Student: The target is FAD synthase from Methanothrix thermoacetophila: MRGTMTRVMATGTFDILHPGHLLYLERSRALGDELVVVVARDINVKHKPRPVVPEDQRLRMVSALKMVDMAVLGSVTDIFEPVRALRPDIITLGYDQYMDENWLEGELRKRGLMARVVRISEREPCELCSSRQIVEKILKERC

The starting minibinder is: GITKEEFEKMFSKEQWMLFFAFYYGLDKEEFKKLKGLSKEEVFENAFMFMLEDGDDDDDNKKSQEEILEEMKEEIREFFKNGKADDIAKKFLN

The two are predicted to dock like this:
Amino acid sequence: MRGTMTRVMATGTFDILHPGHLLYLERSRALGDELVVVVARDINVKHKPRPVVPEDQRLRMVSALKMVDMAVLGSVTDIFEPVRALRPDIITLGYDQYMDENWLEGELRKRGLMARVVRISEREPCELCSSRQIVEKILKERC
Amino acid sequence: GITKEEFEKMFSKEQWMLFFAFYYGLDKEEFKKLKGLSKEEVFENAFMFMLEDGDDDDDNKKSQEEILEEMKEEIREFFKNGKADDIAKKFLN
């Protein structure tokens, strides 16, 4: 698709994949013709515990997902660098991200970036829909 | 409390770069990339990375206000514990 292709960008850590990740990415893909995914770098994830799966492996796993046309690692120093490089038309936020849609659009416009921000409000109803919860369950049951 | 903009202005670009390098454990090449950003961009990126951190904790997601308070505490520790001097020696030769 030339000139009229809608590129959607999704973002996340995608540590231990779960159905919540798949729903978010499926709904993101449905908004356009192409889904590009920015995978957070290990160094930028400081909450405890840190990601279990190293970033190159997380990237490879996300790249293999059926609804993902391309995946890249984010910038360590400039969260907007992938947006400039990939020029998405839509950037999606998950239901659980606290970043405000309007605020993020404002920050994009300050930088001459024109992507619309869309929140994927749907939540996957599953017991283990958090990488953290999966790890905690493993530790509780196998330690 | 002080606004996010007032807080950003309390420190120099160099101080924000050192804090960013300390907080995330940047190497020298990554630190050099911060020089290409404005002071405001260095601060905003640190803030935004902290805001995006923790997407696996649905019940305890931090608000922007909570992230700002966390940054205030982290930078206070950074300067009080001699860590800023150590990082400056590493990066500012």

Tutor: All structures and binding changes here come from a computational model, not from measurement.

Student: In the first step, does D53Q weaken binding? The binder's loop residue Asp53 lies against the target's Val45, Lys46 and His47, hydrogen-bonding to the latter two.

Tutor: It is predicted to strengthen it, in fact, and this design becomes the parent. Gln53 rests against target Tyr98, while binder Glu44 gains a salt bridge to target Arg111. Removing a charge from this acidic loop may help it settle.

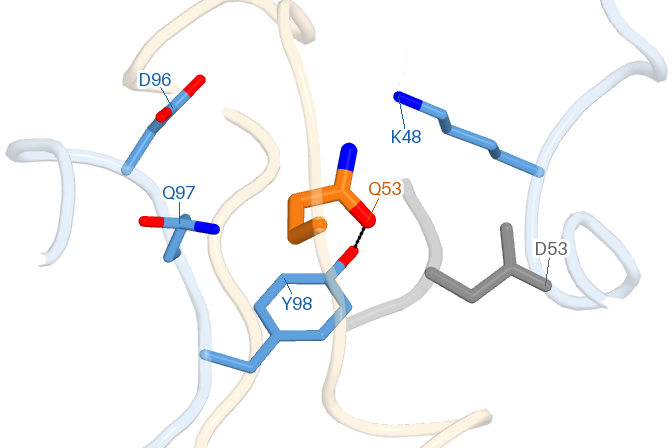
D53Q near target Lys48, Asp96, Gln97 and Tyr98, with the old side chain gray, the new one orange and target residues blue. Dashes in these pictures mark polar contacts in a single prediction; the description keeps to bonds found in a majority of the models.

Student: Any penalty from E30D/N45F/M48S/Q53H? Binder Glu30 touches target Val76. On helix 4, Asn45 hydrogen-bonds to target Ile79's backbone, and Met48 meets Ile79, Phe80, Met99, Trp103 and Glu107. Gln53 has the Tyr98 contact.

Tutor: Yes, a large predicted penalty. The model finds no reliable placement for the binder. Phenylalanine cannot make Asn45's side-chain hydrogen bond, which may matter, but the edits are not separated.

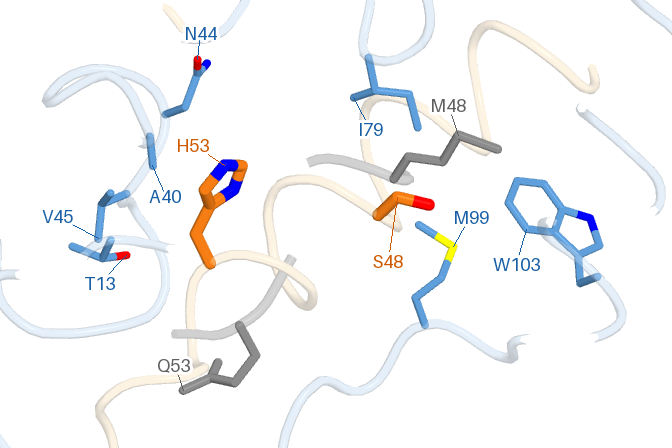
Q53H and M48S with target Asn44, Val45, Ile79, Met99 and Trp103.

Student: How does T3S/M48A/G54P change affinity? Binder Thr3 has no lasting contact, Met48 covers that mostly hydrophobic patch, and Gly54 grazes target Lys48 and Asp96.

Tutor: It probably leaves it unchanged. Ala48 still reaches target Ile79 and Trp103, and Pro54 meets His47. Methionine's length seems dispensable, though the edits could offset one another.

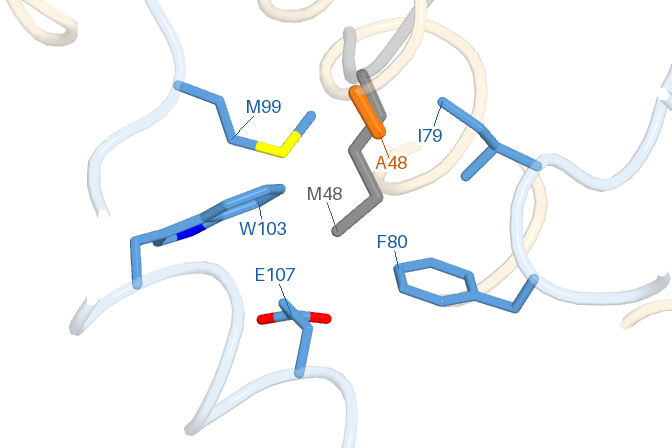
M48A with target Ile79, Phe80, Met99, Trp103 and Glu107.

Student: Would L26Q/L34F/L37I/F49Q make a weaker binder? Its three leucines sit at or near target Thr77, and Phe49, on helix 4, lies across target Asn44, Val76, Thr77 and Ile79.

Tutor: Yes, far weaker by prediction, with no trustworthy bound arrangement. Losing Phe49's broad nonpolar face is a plausible cause, but any of the edits could contribute.

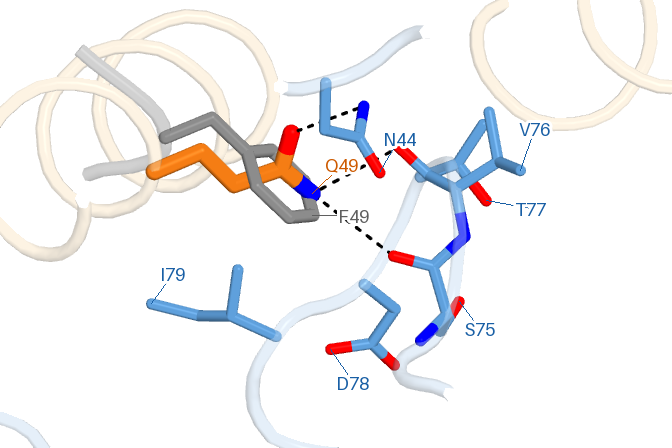
F49Q with target Asn44 and Ser75 through Ile79.

Student: Is there a cost to K33E/D55P/D59E/K61M? Binder Lys33 brushes target Thr77, Asp55 forms a salt bridge with target Lys48, and Asp59 has no regular partner. Lys61 lies on target Asp96 and Tyr98, near the likewise positive Arg119.

Tutor: None; the model gives a bonus, so this is the new parent. Glu33 hydrogen-bonds to target Thr77, Pro55 and Met61 both rest on Asp96 and Tyr98, and Glu59 stays free. A stiffer loop and less repulsion may help, though no edit can be credited alone.

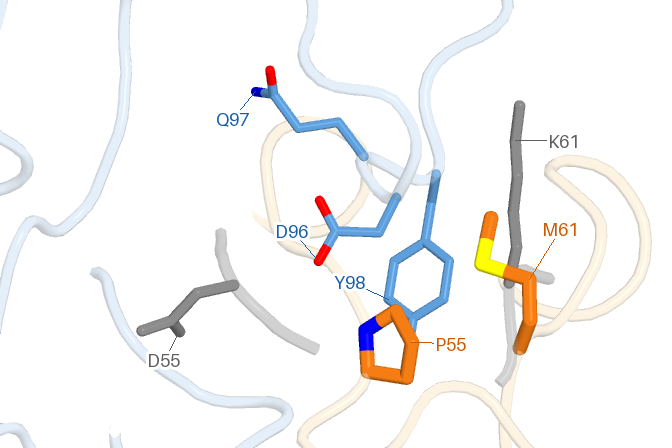
D55P and K61M with target Asp96, Gln97 and Tyr98.

Student: What does M48F/L51M/E52N/D57T do to affinity? Binder Met48 and Leu51 touch target Met99 and Trp103, and Leu51 bonds backbone to backbone with Tyr98 and Met99. Glu52 contacts target Ile79 and Gln97, and Asp57 pairs with Arg132.

Tutor: It probably lowers it sharply. The binder shifts: Phe48 loses target Phe80 and Trp103, and Met51 only skims Tyr98. Asn52 bonds to Gln97, and Thr57 trades the salt bridge for a backbone bond to Asp96. Perhaps a rigid ring at 48 holds the helix away.

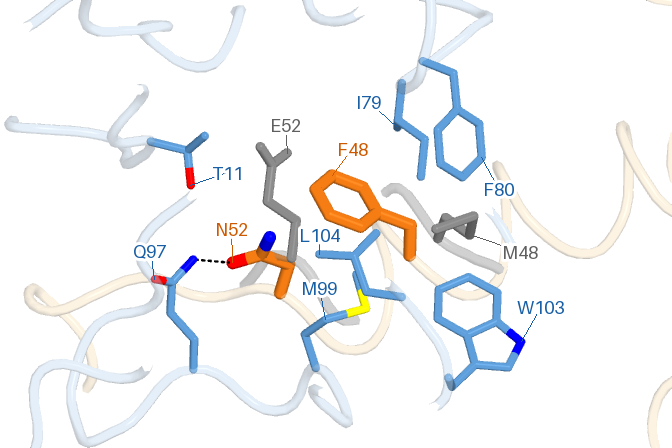
M48F and E52N with target Ile79, Phe80, Gln97, Met99 and Trp103.

Student: Does N45Q weaken the binder? Asn45 nestles against target Thr77 and Asp78 while bonding to Ile79's backbone.

Tutor: Yes, it is predicted to be much weaker. Gln45 keeps the Ile79 bond and adds one to Asp78, but leaves Thr77. Binder Met48 also loses target Met99, and Asp57 its salt bridge. The extra methylene may upset a close fit.

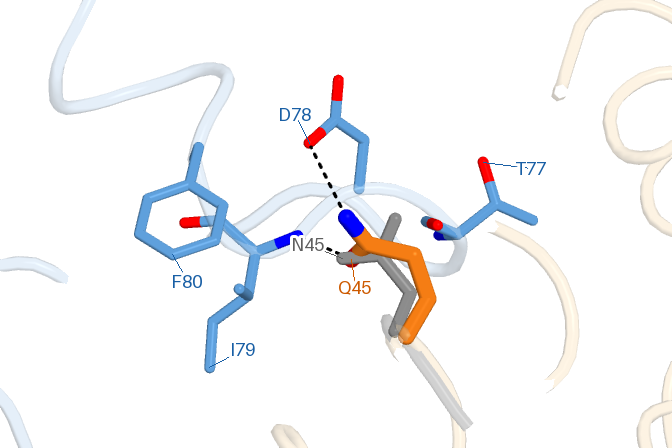
N45Q with target Thr77, Asp78, Ile79 and Phe80.

Student: Any penalty from E30Q/L37F/M48G? Binder Glu30 touches target Val76, Leu37 touches Asp78, and Met48 spans Ile79, Phe80, Met99 and Trp103.

Tutor: No, a predicted gain, and this becomes the parent. Gln30 and Phe37 keep those partners, while Gly48 hardly reaches the patch. Binder Glu40 gains a salt bridge to target Lys110. Less bulk at 48 may let the helix seat better, but alanine and serine brought no gain in their combinations, so the credit is unresolved.

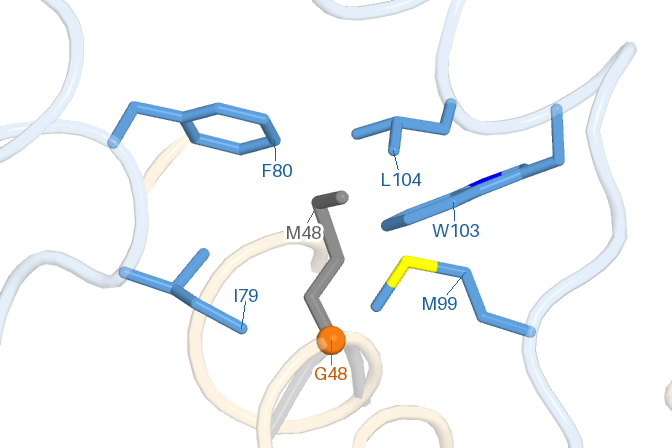
M48G with target Ile79, Phe80, Met99, Trp103 and Leu104.

Student: How does F49W/P55S/M61L/Q64R affect affinity? Binder Phe49 covers target Asn44 and Val76 through Ile79. Pro55 and Met61 flank target Asp96 and Tyr98, and Gln64 touches Trp103 and bonds to Asp100's backbone.

Tutor: It is expected to fall steeply. Trp49 bonds to target Val76's backbone but loses Thr77 and Asp78. Ser55 keeps only Tyr98, Leu61 scarcely reaches it, and Arg64 leaves Trp103 for Tyr98 and Asp100. Packing seems to loosen in several places at once.

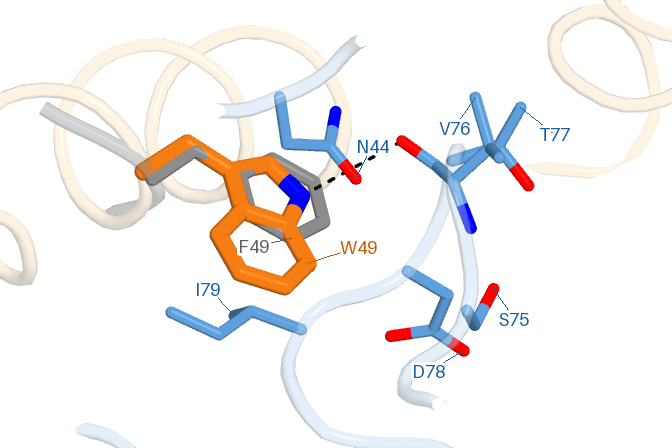
F49W with target Asn44 and Ser75 through Ile79.

Student: Is binding weaker with L92I? Leu92, near the binder's C-terminus, has no lasting target contact.

Tutor: Not weaker, just equivalent in the model. Ile92 also stays clear, presumably too distant to matter.

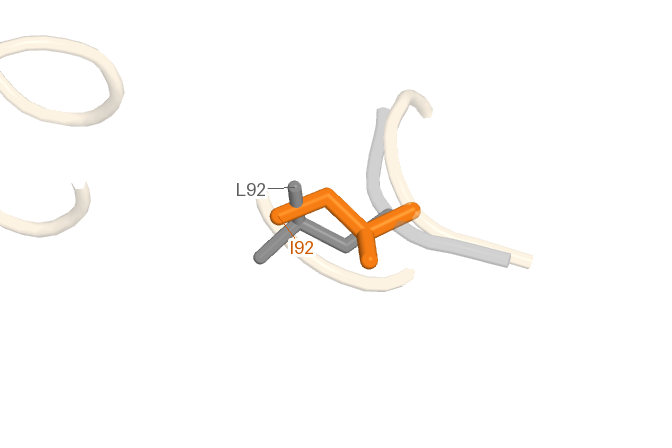
L92I, with no target residue close enough to draw.

Student: Does E41L/L51V/P55K/Q64E carry a penalty? Binder Glu41 grazes target Arg111. Leu51 has its backbone bonds and, like Gln64, touches target Trp103, while Pro55 rests on Asp96 and Tyr98.

Tutor: Yes, a heavy one is predicted. Leu41 remains marginal, Val51 loses the backbone bonds and Trp103, Lys55 slips off Tyr98, and Glu64 moves from Trp103 to Tyr98. Valine's branching near the backbone may suit helix 4 poorly, though it is not isolated.

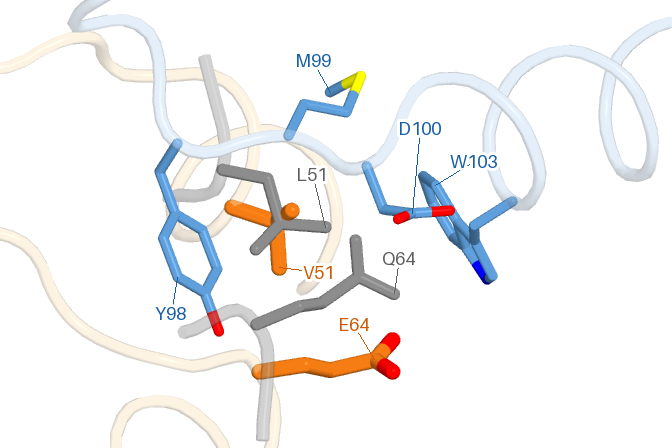
L51V and Q64E with target Tyr98, Met99, Asp100 and Trp103.

Student: How does D57E change affinity? In this parent, Asp57 only brushes target Asp96.

Tutor: Probably very little. The longer Glu57 hydrogen-bonds to target Ser130 and Gln133, but such bonds from a loop may barely repay the water they displace.

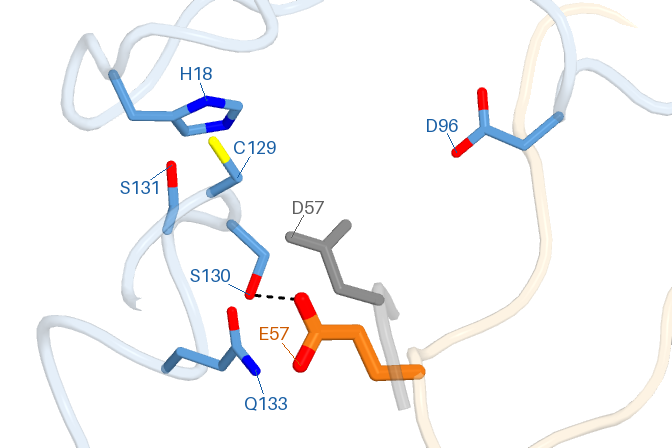
D57E with target Asp96, Ser130, Ser131 and Gln133.

Student: Would R76K weaken binding? Arg76, on binder helix 5, makes no sustained target contact.

Tutor: The prediction is about level. Lys76 keeps the charge and likewise stays off the target.

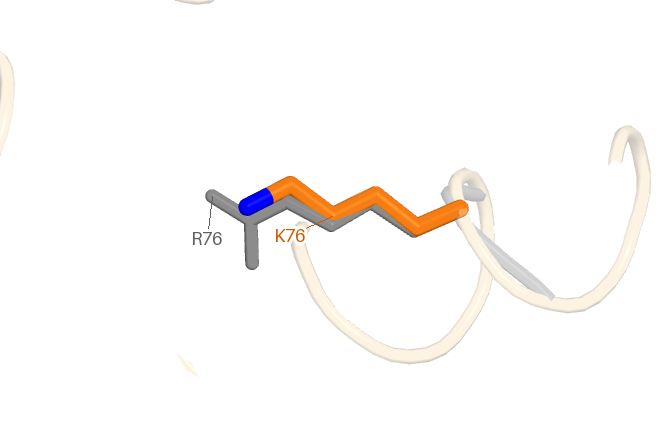
R76K, with no target residue close enough to draw.

Student: Any cost to D58G? The parent's loop residue Asp58 has no consistent partner.

Tutor: None predicted, and no bonus either. Gly58 just skims target Tyr95, Asp96 and Arg123, so the aspartate apparently adds little.

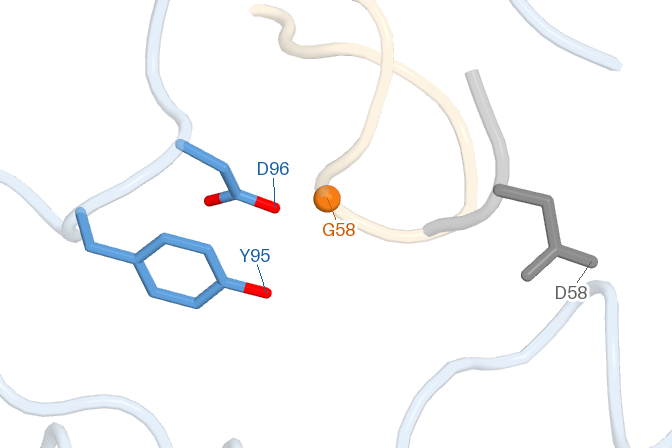
D58G with target Tyr95 and Asp96.

Student: What happens to affinity with E40K/E52A/D57E/I67V? Binder Glu40 pairs with target Lys110 but sits near Glu107. Glu52 touches target Ile79 and bonds through its backbone to Gln97, Asp57 grazes Asp96, and Ile67 meets His47 and Tyr98.

Tutor: It probably stays the same. Lys40 faces target Lys110's like charge, Ala52 keeps the backbone bond, Glu57 reaches Ser130 and Gln133, and Val67 retains only Tyr98. That salt bridge appears nonessential.

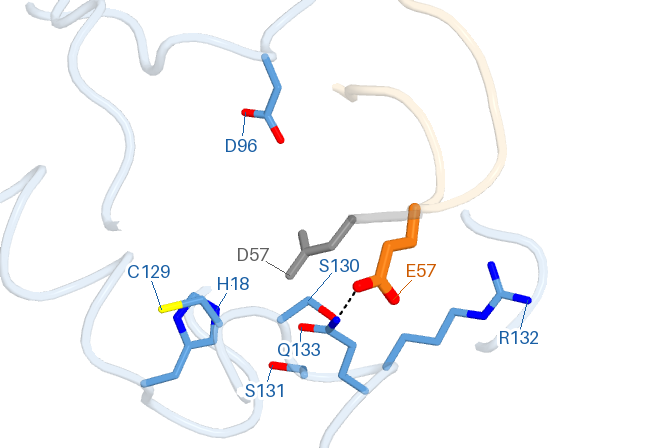
D57E with target Asp96, Ser130, Arg132 and Gln133.

Student: Does F49Q alone make a weaker binder? Phe49 still spans target Asn44 and Val76 through Ile79.

Tutor: Yes, far weaker in the model. Gln49 keeps target Asn44 and Ile79 and bonds to the backbone of Ser75 and Val76, but loses Thr77 and Asp78. Those bonds seem a poor substitute for the ring. Tryptophan lost the same contacts, suggesting that shape matters as well as hydrophobicity.

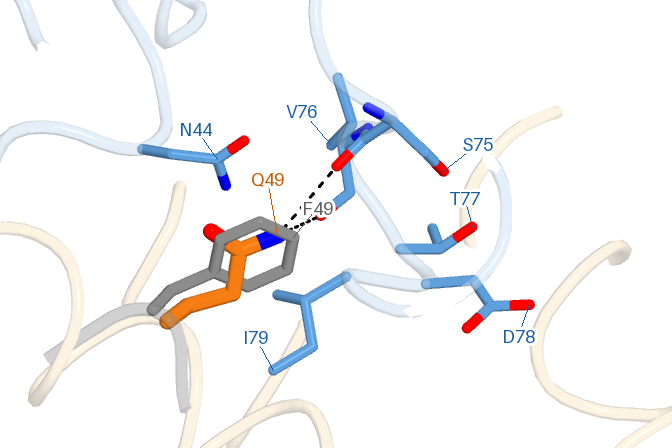
F49Q with target Asn44 and Ser75 through Ile79.

Student: Is there a penalty for F7L/D58G/I67V? Binder Phe7 and Asp58 lack regular contacts, and Ile67 touches target His47 and Tyr98.

Tutor: Neither penalty nor bonus is predicted. Leu7 and Gly58 stay clear, and Val67 keeps Tyr98, so reaching His47 from there seems optional.

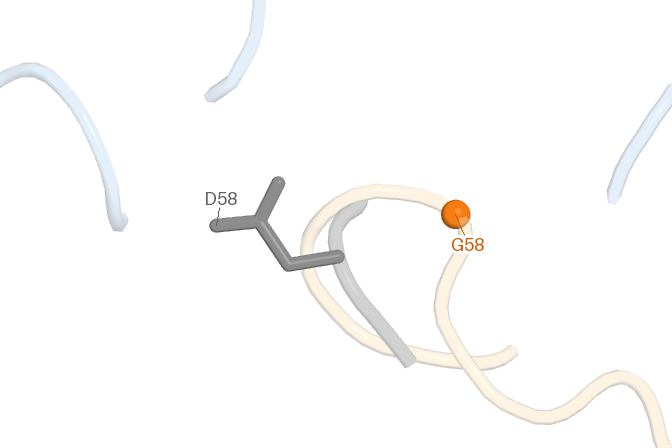
D58G, with no target residue close enough to draw.

Student: How does M61I change affinity? Binder Met61 lies against target Asp96 and Tyr98.

Tutor: It is expected to hold steady. Ile61 touches target Tyr95 and Asp96 instead, perhaps an even trade.

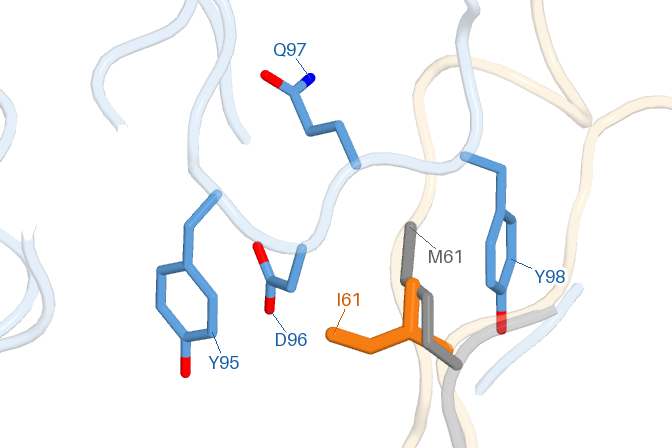
M61I with target Tyr95, Asp96, Gln97 and Tyr98.

Student: Which design is best overall?

Tutor: The parent carrying D53Q, K33E/D55P/D59E/K61M and E30Q/L37F/M48G, which is predicted to bind far better than the start.

Its sequence is: GITKEEFEKMFSKEQWMLFFAFYYGLDKEQFKELKGFSKEEVFENAFGFMLEQGPDDDENMKSQEEILEEMKEEIREFFKNGKADDIAKKFLN

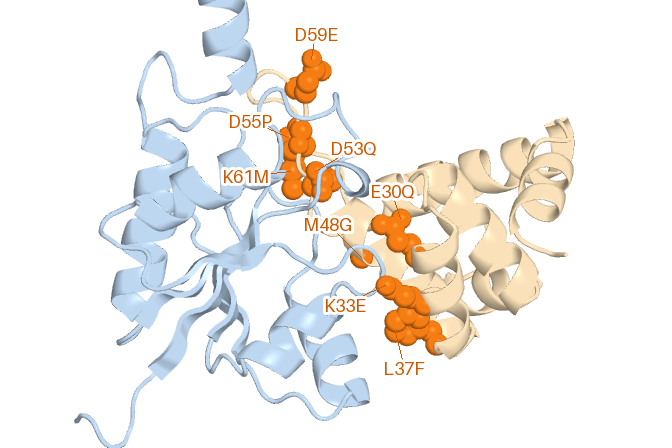
The final complex, with the target pale blue, the binder pale orange and side chains that differ from the start as orange spheres.

Student: What does this target want from a binder?

Tutor: The predictions favor helix 4 fitting closely against the target's Val76 to Ile79 loop, with phenylalanine's flat ring at binder position 49 and asparagine's short amide at 45. Glutamine at either is very costly, despite new hydrogen bonds.

They also favor neutral Gln53 against target Tyr98. On less direct evidence, from combined edits, they favor Pro55 beside it, Leu51 and Gln64 against target Trp103, and Glu33 bonding to target Thr77. Binder position 48 tolerates glycine or alanine, and 61 accepts methionine or isoleucine.

Avoid enlarging binder positions 45 and 49, and be wary of a ring at 48 or of disturbing Leu51's backbone bonds. Distant edits and extra hydrogen bonds from position 57 bring no predicted gain.